Side-chain replacements in a minibinder against a Rhodococcus PadR regulator

The starting design is an 88-residue minibinder that lays its helix against a PadR family transcriptional regulator from an unclassified Rhodococcus. All structures and changes in binding described here are computed predictions, not laboratory measurements.

Target sequence: MAKQGRDTRGLARFGEPGLLVLLSLSGGAKHGYAITADVLEQTGLQLGPGTLYGALTKMVDLGLISPLPSDDRRRPYEITMSGREALTAQITTWSRIVDTGRTRLAPA

Starting design: SDRFRDDYEYDADLELVSKDGDNYTLRLVDKDGTVYTVTARREDGRLYFTGTSSDGATNSLSFSVKSDDEDEILDIVFNTVFWLVKQL

This is the structural model for those sequences.
Amino acid sequence: MAKQGRDTRGLARFGEPGLLVLLSLSGGAKHGYAITADVLEQTGLQLGPGTLYGALTKMVDLGLISPLPSDDRRRPYEITMSGREALTAQITTWSRIVDTGRTRLAPA
Amino acid sequence: SDRFRDDYEYDADLELVSKDGDNYTLRLVDKDGTVYTVTARREDGRLYFTGTSSDGATNSLSFSVKSDDEDEILDIVFNTVFWLVKQL
Repeated sequence: MAKQGRDTRGLARFGEPGLLVLLSLSGGAKHGYAITADVLEQTGLQLGPGTLYGALTKMVDLGLISPLPSDDRRRPYEITMSGREALTAQITTWSRIVDTGRTRLAPA
Repeated sequence: SDRFRDDYEYDADLELVSKDGDNYTLRLVDKDGTVYTVTARREDGRLYFTGTSSDGATNSLSFSVKSDDEDEILDIVFNTVFWLVKQL
């Protein structure tokens, strides 16, 4: 992606790093490094530690993810029901964007 | 892929070697026997990391951290070590 953080209704609420975190956590609870690794594997995008922890803090404040009790030095997070609803809504929007883009870019 | 196990296959002993105030020294030995030494320092709301491998590779990074919670800072430090080492 050449640009990040475009001002859309969904993305303005929690940004692209937040959506990537939600996407990763929808696949299971995990701690910060594992989120980074999953996002890189699934999307090719790298989340740096500062961006990641900024997004985690914001997503917790919004109630979209929740920290779990850590076993020692690794605090896992899980997506909440509100987080799943927000992710689903954003996927619907992305699906419409993708469909429109494919139609307009298709050879005649 | 199946969950965080595949994402997380850094088969390593990560150890907090010492903590002296806001200074942390960590050691990680990966599955290939490569030893990484990471120092972290918290100053003025930022964390600064320097990592070196037994092969001589080095990397550094820093970022702002708003938390003053010691347990949260340690969690961030531990997770950042994995990220830093993976980039070496």

Along the binder's helix, Asp75 and Phe78 rest against Arg75 and Arg73, respectively, in an arginine-rich target loop. Binder Ile76 lies on target Tyr53, and binder Asn79 hydrogen-bonds to the target's His31, Tyr53 and Tyr33 backbone. Binder Tyr8, Phe82 and Lys86 gather around target Tyr33, while binder Phe63, Thr80 and Trp83 meet target Pro49. Each design below is made from, and compared with, the best one so far, called the template.

In our computational screen, F63Y is predicted to weaken binding. Phe63, on the binder's sixth strand, sits against target Pro49 and Gly50, whereas the tyrosine design cannot be placed reliably on the target. The added hydroxyl may lack room or a polar partner there. The starting design remains the template.

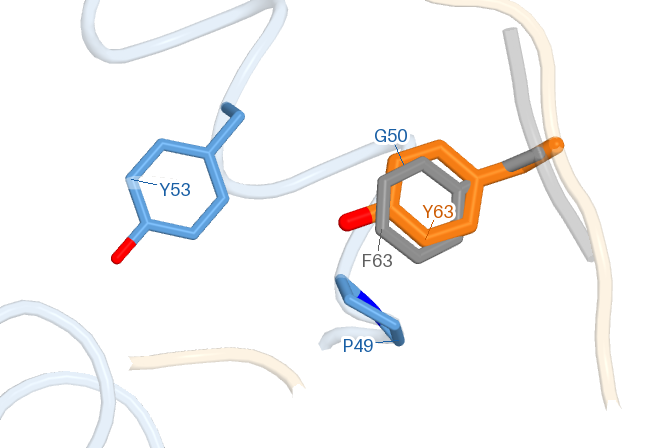
F63Y near target Pro49, Gly50 and Tyr53, with the old side chain in gray, the new one in orange and target residues in blue. Throughout, dashed lines are the polar contacts of just the one model drawn; a bond that most other predictions lack is treated as absent in the text.

If D75Q goes ahead, the template is expected to be roughly matched as a binder. Like the aspartate, the glutamine leans on target Arg75, and it adds a hydrogen bond to that residue's backbone. Binder Val65 also reaches target Tyr53. These additions bring no evident advantage, and Asp75 stays.

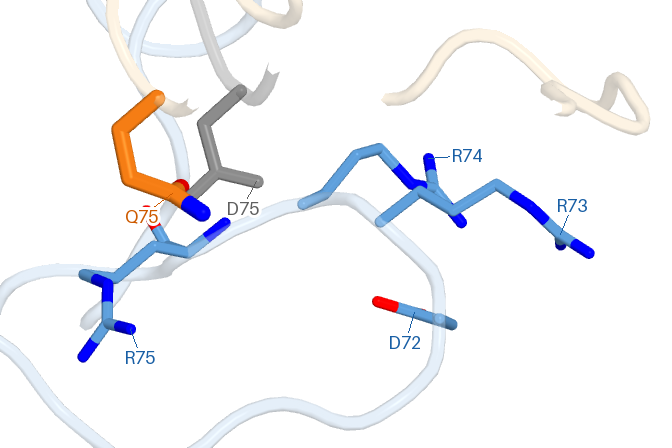
D75Q beside the target loop from Asp72 to Arg75.

For binding to the target, D7N is predicted to be inconsequential. Asp7, in a binder loop, only grazes target Tyr33 and Ala37, and the asparagine finds no lasting partner. The binder shifts and its Lys86 leaves target Tyr33, which suggests that these contacts contribute little. The replacement is not kept.

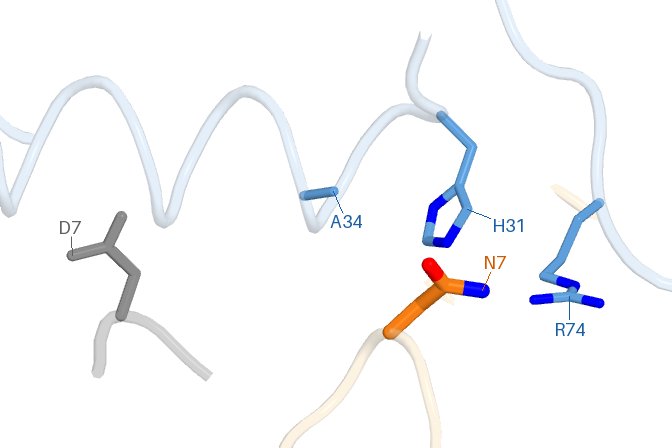
D7N with target His31, Ala34 and Arg74, the old binder superimposed on the new pose.

The screen predicts that K86N leaves binding essentially unchanged. Near the end of the binder's helix, the asparagine keeps the lysine's contact with target Tyr33 and also hydrogen-bonds to it. Meanwhile, binder Asn79 loses its bond to the backbone of that tyrosine, so gain and loss may cancel. The template keeps Lys86.

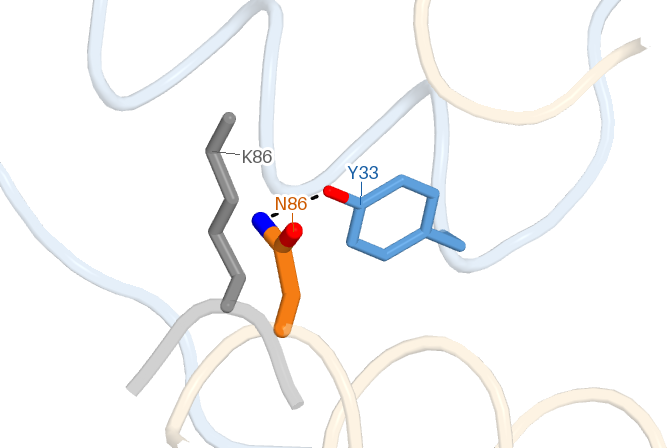
K86N next to target Tyr33.

With F82A, the design is expected to bind about as well as the template. Binder Phe82 touches target Tyr33 and Arg74, while the much smaller alanine reaches only Tyr33. The pose moves, and binder Lys86 again parts from that tyrosine. The ring appears dispensable in this template, but with nothing gained the replacement is set aside.

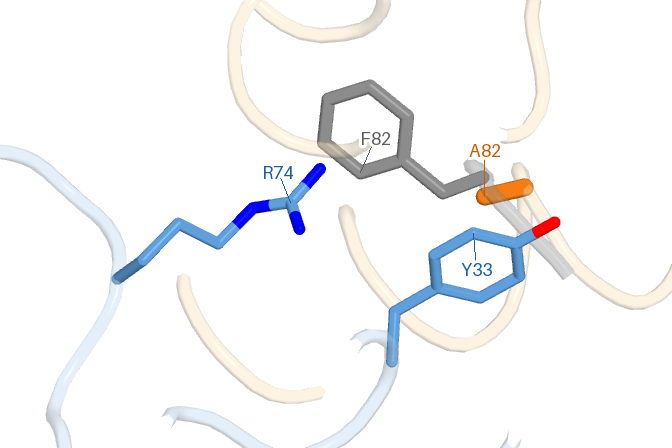
F82A with target Tyr33 and Arg74.

For predicted binding, F78L is highly beneficial. Where the phenylalanine on the binder's helix meets only target Arg73, the leucine lies against both Arg73 and Arg74. The binder settles into a shifted pose, giving up the contact between its Lys86 and target Tyr33. Arginine has a hydrocarbon stem beneath its charged tip, and a compact aliphatic side chain may fit along these stems better than a rigid ring. This design becomes the template.

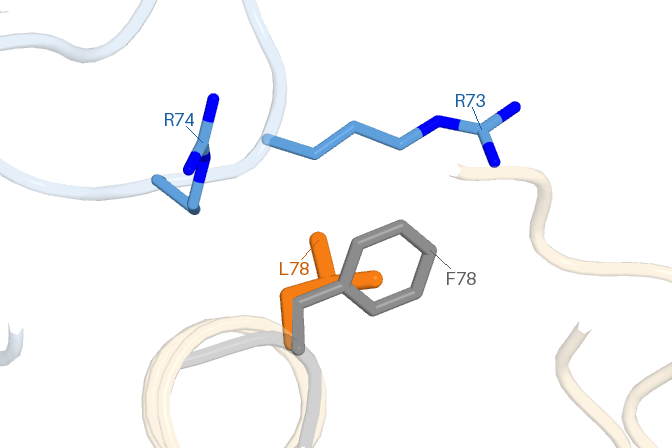
F78L with target Arg73 and Arg74.

In the screen, T80R is predicted to weaken binding severely. The binder's small Thr80 rests on target Pro49, and with arginine in its place no dependable arrangement of the complex emerges. A long, charged side chain probably cannot fit where the helix comes so close to the target. Thr80 is retained.

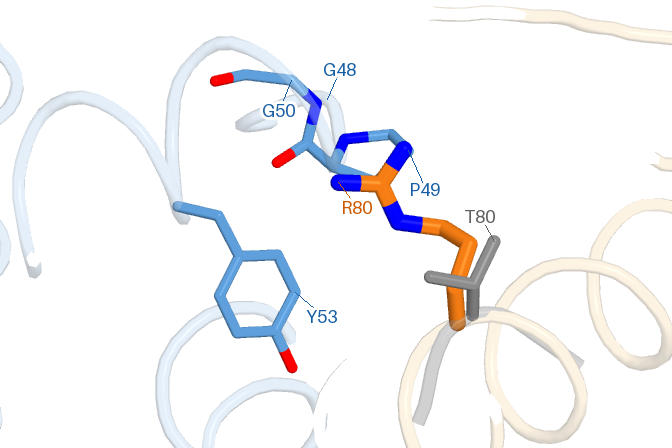
T80R superimposed on the earlier design's pose, with target Gly48, Pro49, Gly50 and Tyr53.

If W83D is made, the template is expected to remain by far the better binder. In the template, Trp83 covers target Tyr33, Thr36, Gly48, Pro49, Leu52 and Tyr53 and hydrogen-bonds to the backbone of target Leu47. The aspartate design has no well-defined position on the target. A short, charged group would presumably leave this largely nonpolar patch unfilled and be costly to bury.

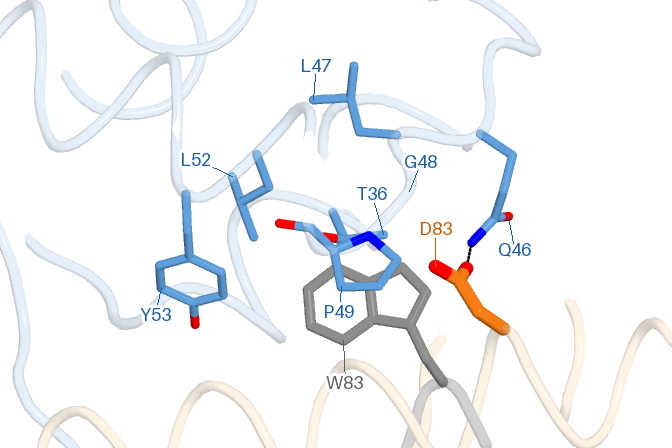
W83D among target residues including Thr36, Leu47, Pro49, Leu52 and Tyr53.

For binding to the target, F4I is computed to make little difference. Phe4, on the binder's first strand, has no consistent contact in this template, while the isoleucine touches target Asp72. A hydrocarbon side chain has little to offer an acidic residue, which may be why the contact goes unrewarded. The template is unchanged.

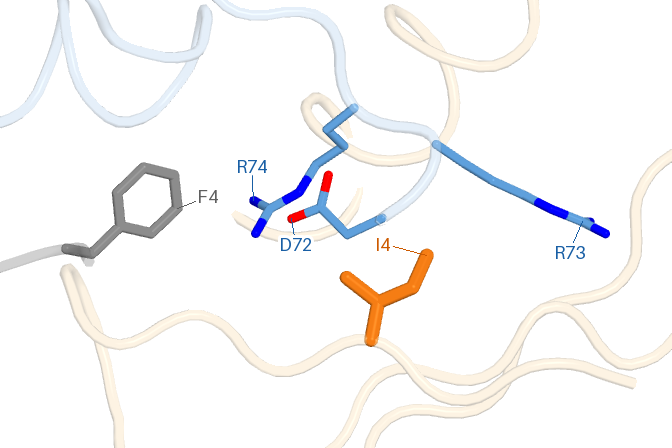
F4I with target Asp72, Arg73 and Arg74, the old binder overlaid on the new pose.

Our screen predicts that E72D strengthens binding. Glu72, in the binder's helix, only brushes target Arg75 and Tyr77, but the aspartate forms a salt bridge with Arg75. Elsewhere, binder Asp2 gains a salt bridge with target Arg73. Since the charge is the same, the benefit plausibly comes from the shorter side chain placing its carboxylate better. E72D joins F78L in the template.

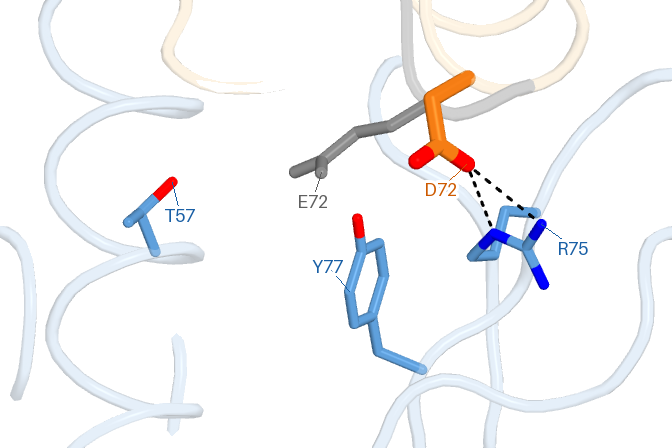
The binder's E72D with target Thr57, Arg75 and Tyr77.

If F4W goes ahead, the template is predicted to be outperformed as a binder. By this stage binder Phe4 rests against target Arg73. Tryptophan keeps that contact, extends onto target Asp72, and hydrogen-bonds to both its side chain and its backbone. The indole combines a broad face with an NH donor, which phenylalanine and isoleucine lack, and this seems to suit the charged loop. The template now carries F4W + E72D + F78L.

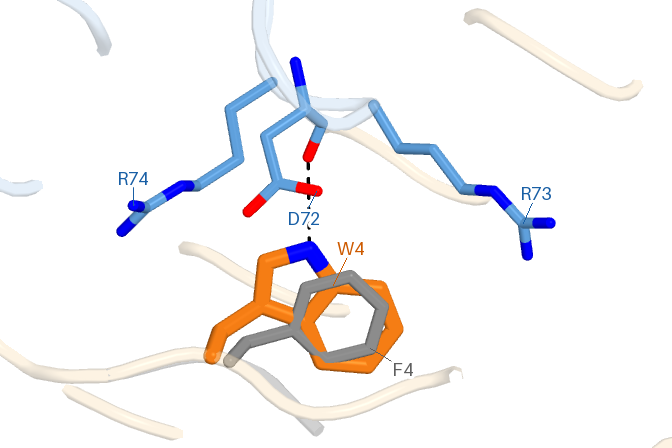
F4W beside target Asp72, Arg73 and Arg74.

For modelled binding, W83M is about neutral. Methionine keeps the tryptophan's contacts with target Tyr33, Thr36 and Pro49, and exchanges Gly48 for Leu52. Binder Trp4 and Leu61 reach target Arg74 and Pro49, respectively, and binder Asp6 hydrogen-bonds to target Tyr33, while binder Asn79 loses its bond to target Tyr53. Set beside the aspartate result, this suggests that the position needs nonpolar bulk more than the indole itself. Trp83 stays in the template.

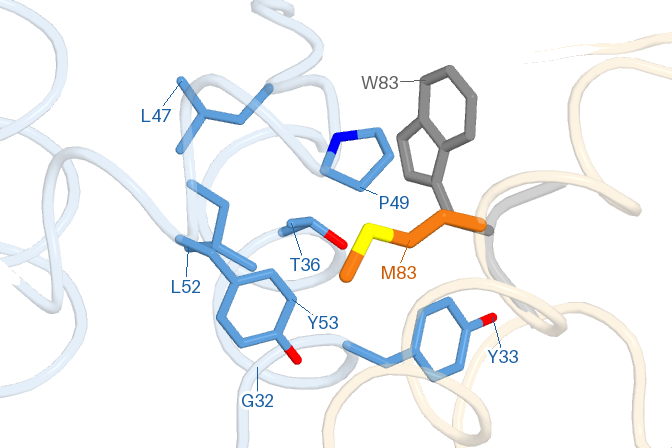
W83M among target residues including Tyr33, Thr36, Pro49 and Leu52.

In the computational screen, F82L is predicted to weaken binding, and it is dropped. Both phenylalanine and leucine lie against target Tyr33, so the contacts do not explain the loss. A simple need for an aromatic ring is doubtful, because alanine is tolerated at this helix position, although in the starting design.

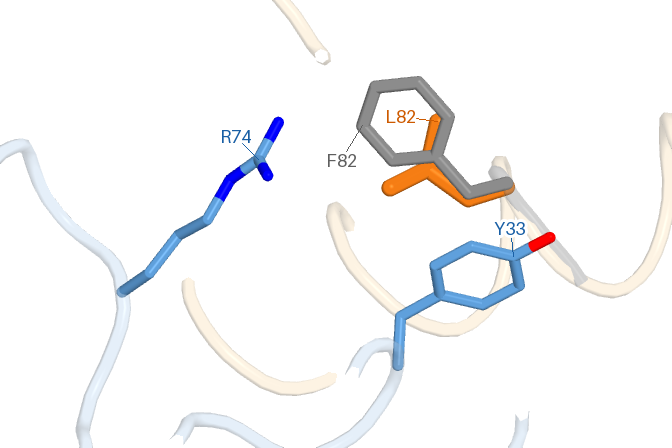
F82L near target Tyr33 and Arg74.

Should L74M be made, the template is expected to be equalled but not surpassed. Leu74, in the binder's helix, touches target Arg73, and the more flexible methionine does the same. Either nonpolar side chain appears adequate, and leucine is kept.

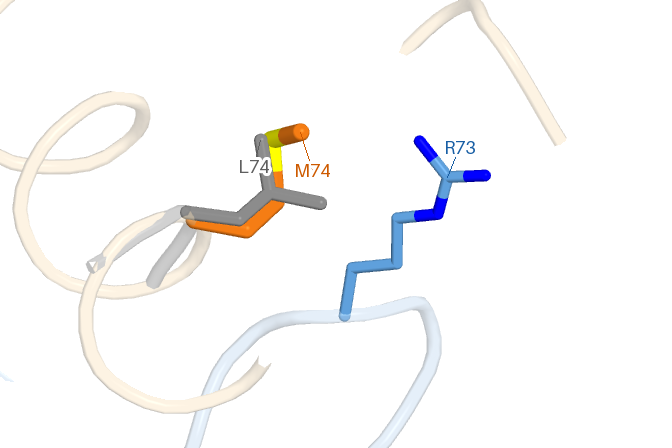
L74M next to target Arg73.

For binding to the target, T80Y is predicted to be very harmful. The template's threonine sits on target Pro49, whereas the tyrosine design yields no trustworthy pose. An uncharged ring thus fares as poorly as arginine, pointing to size as the likely shared problem. The binder keeps Thr80.

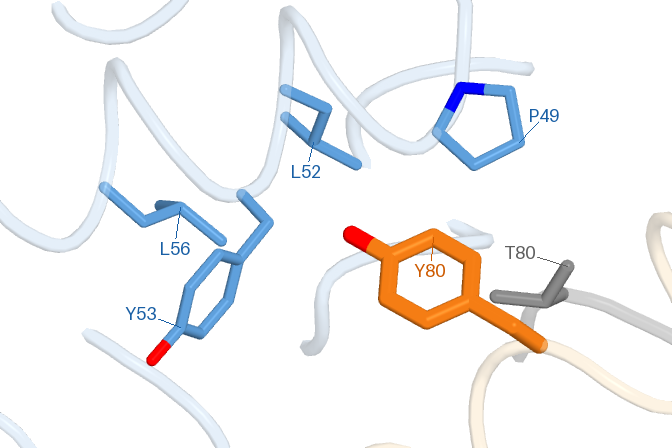
T80Y with target Pro49, Leu52, Tyr53 and Leu56.

In the screen, L74V is predicted to leave binding much as it is. The smaller valine preserves the leucine's contact with target Arg73, and binder Trp4 additionally meets target Arg74. Together with methionine, this suggests a position that is tolerant of shape. The replacement is not carried forward.

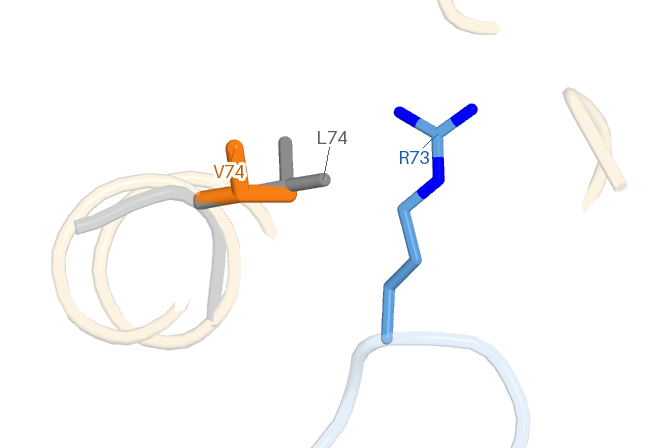
L74V beside target Arg73.

If D75N goes ahead, the template is expected to be much the better binder. Like Asp75, the asparagine lies against target Arg74 and Arg75 and hydrogen-bonds to the latter's backbone. Binder Asn79 gains contact with target Arg74, while binder Trp4 comes away from target Arg73. Losing a negative charge beside the arginines may matter, yet glutamine, also neutral, is tolerated in the starting design. The cost may therefore depend on the later pose or on the disturbance of Trp4, and the contacts do not settle which.

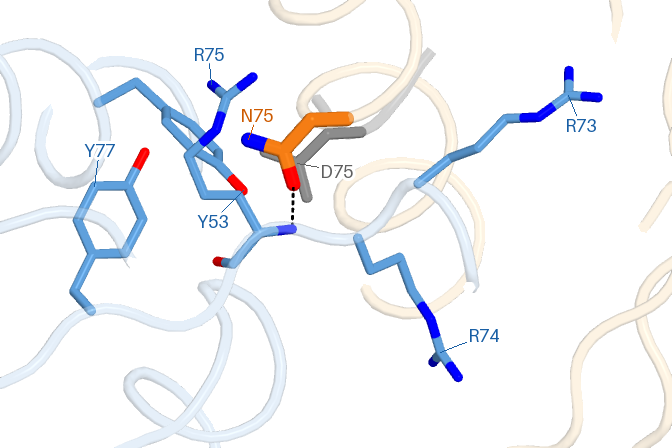
D75N with target Tyr53, Arg73, Arg74, Arg75 and Tyr77.

The best design overall is F4W + E72D + F78L. It is predicted to bind far better than the starting design, and its interface is modelled with confidence.

Final design: SDRWRDDYEYDADLELVSKDGDNYTLRLVDKDGTVYTVTARREDGRLYFTGTSSDGATNSLSFSVKSDDEDDILDIVLNTVFWLVKQL

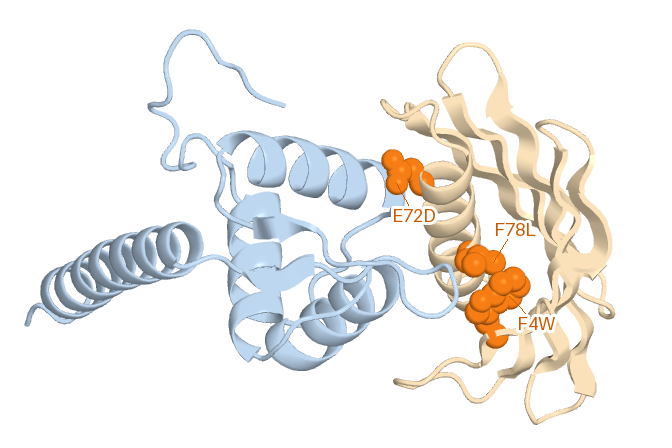
The whole final complex, with the target in pale blue, the binder in pale orange and the side chains of F4W + E72D + F78L as orange spheres.

The predictions favor a binder that meets the target's loop from Asp72 to Arg75 with both nonpolar packing and well-placed negative charge. On the binder, that means leucine rather than phenylalanine at 78, aspartate rather than glutamate at 72, and tryptophan at 4, where it can pack and donate a hydrogen bond. In the final model, binder Asp2 and Asp7 form salt bridges with target Arg73 and Arg74, respectively. The bridge from binder Asp72 is no longer evident, so that particular pairing may not be essential. Binder Asp75 is best retained in this setting, while position 74 accepts leucine, methionine or valine.

Against the target's Tyr33, Pro49 and Tyr53, the predictions favor a close, mostly nonpolar fit: phenylalanine at binder position 63, a small residue such as threonine at 80, and tryptophan or methionine at 83. Binder Ile76 and the hydrogen-bonding Asn79 also engage this region in both the starting and final designs, although neither is tested by replacement. The changes to avoid are bulk at 80, a short acidic side chain at 83, an added hydroxyl at 63 and, in the final template, leucine at 82 or asparagine at 75.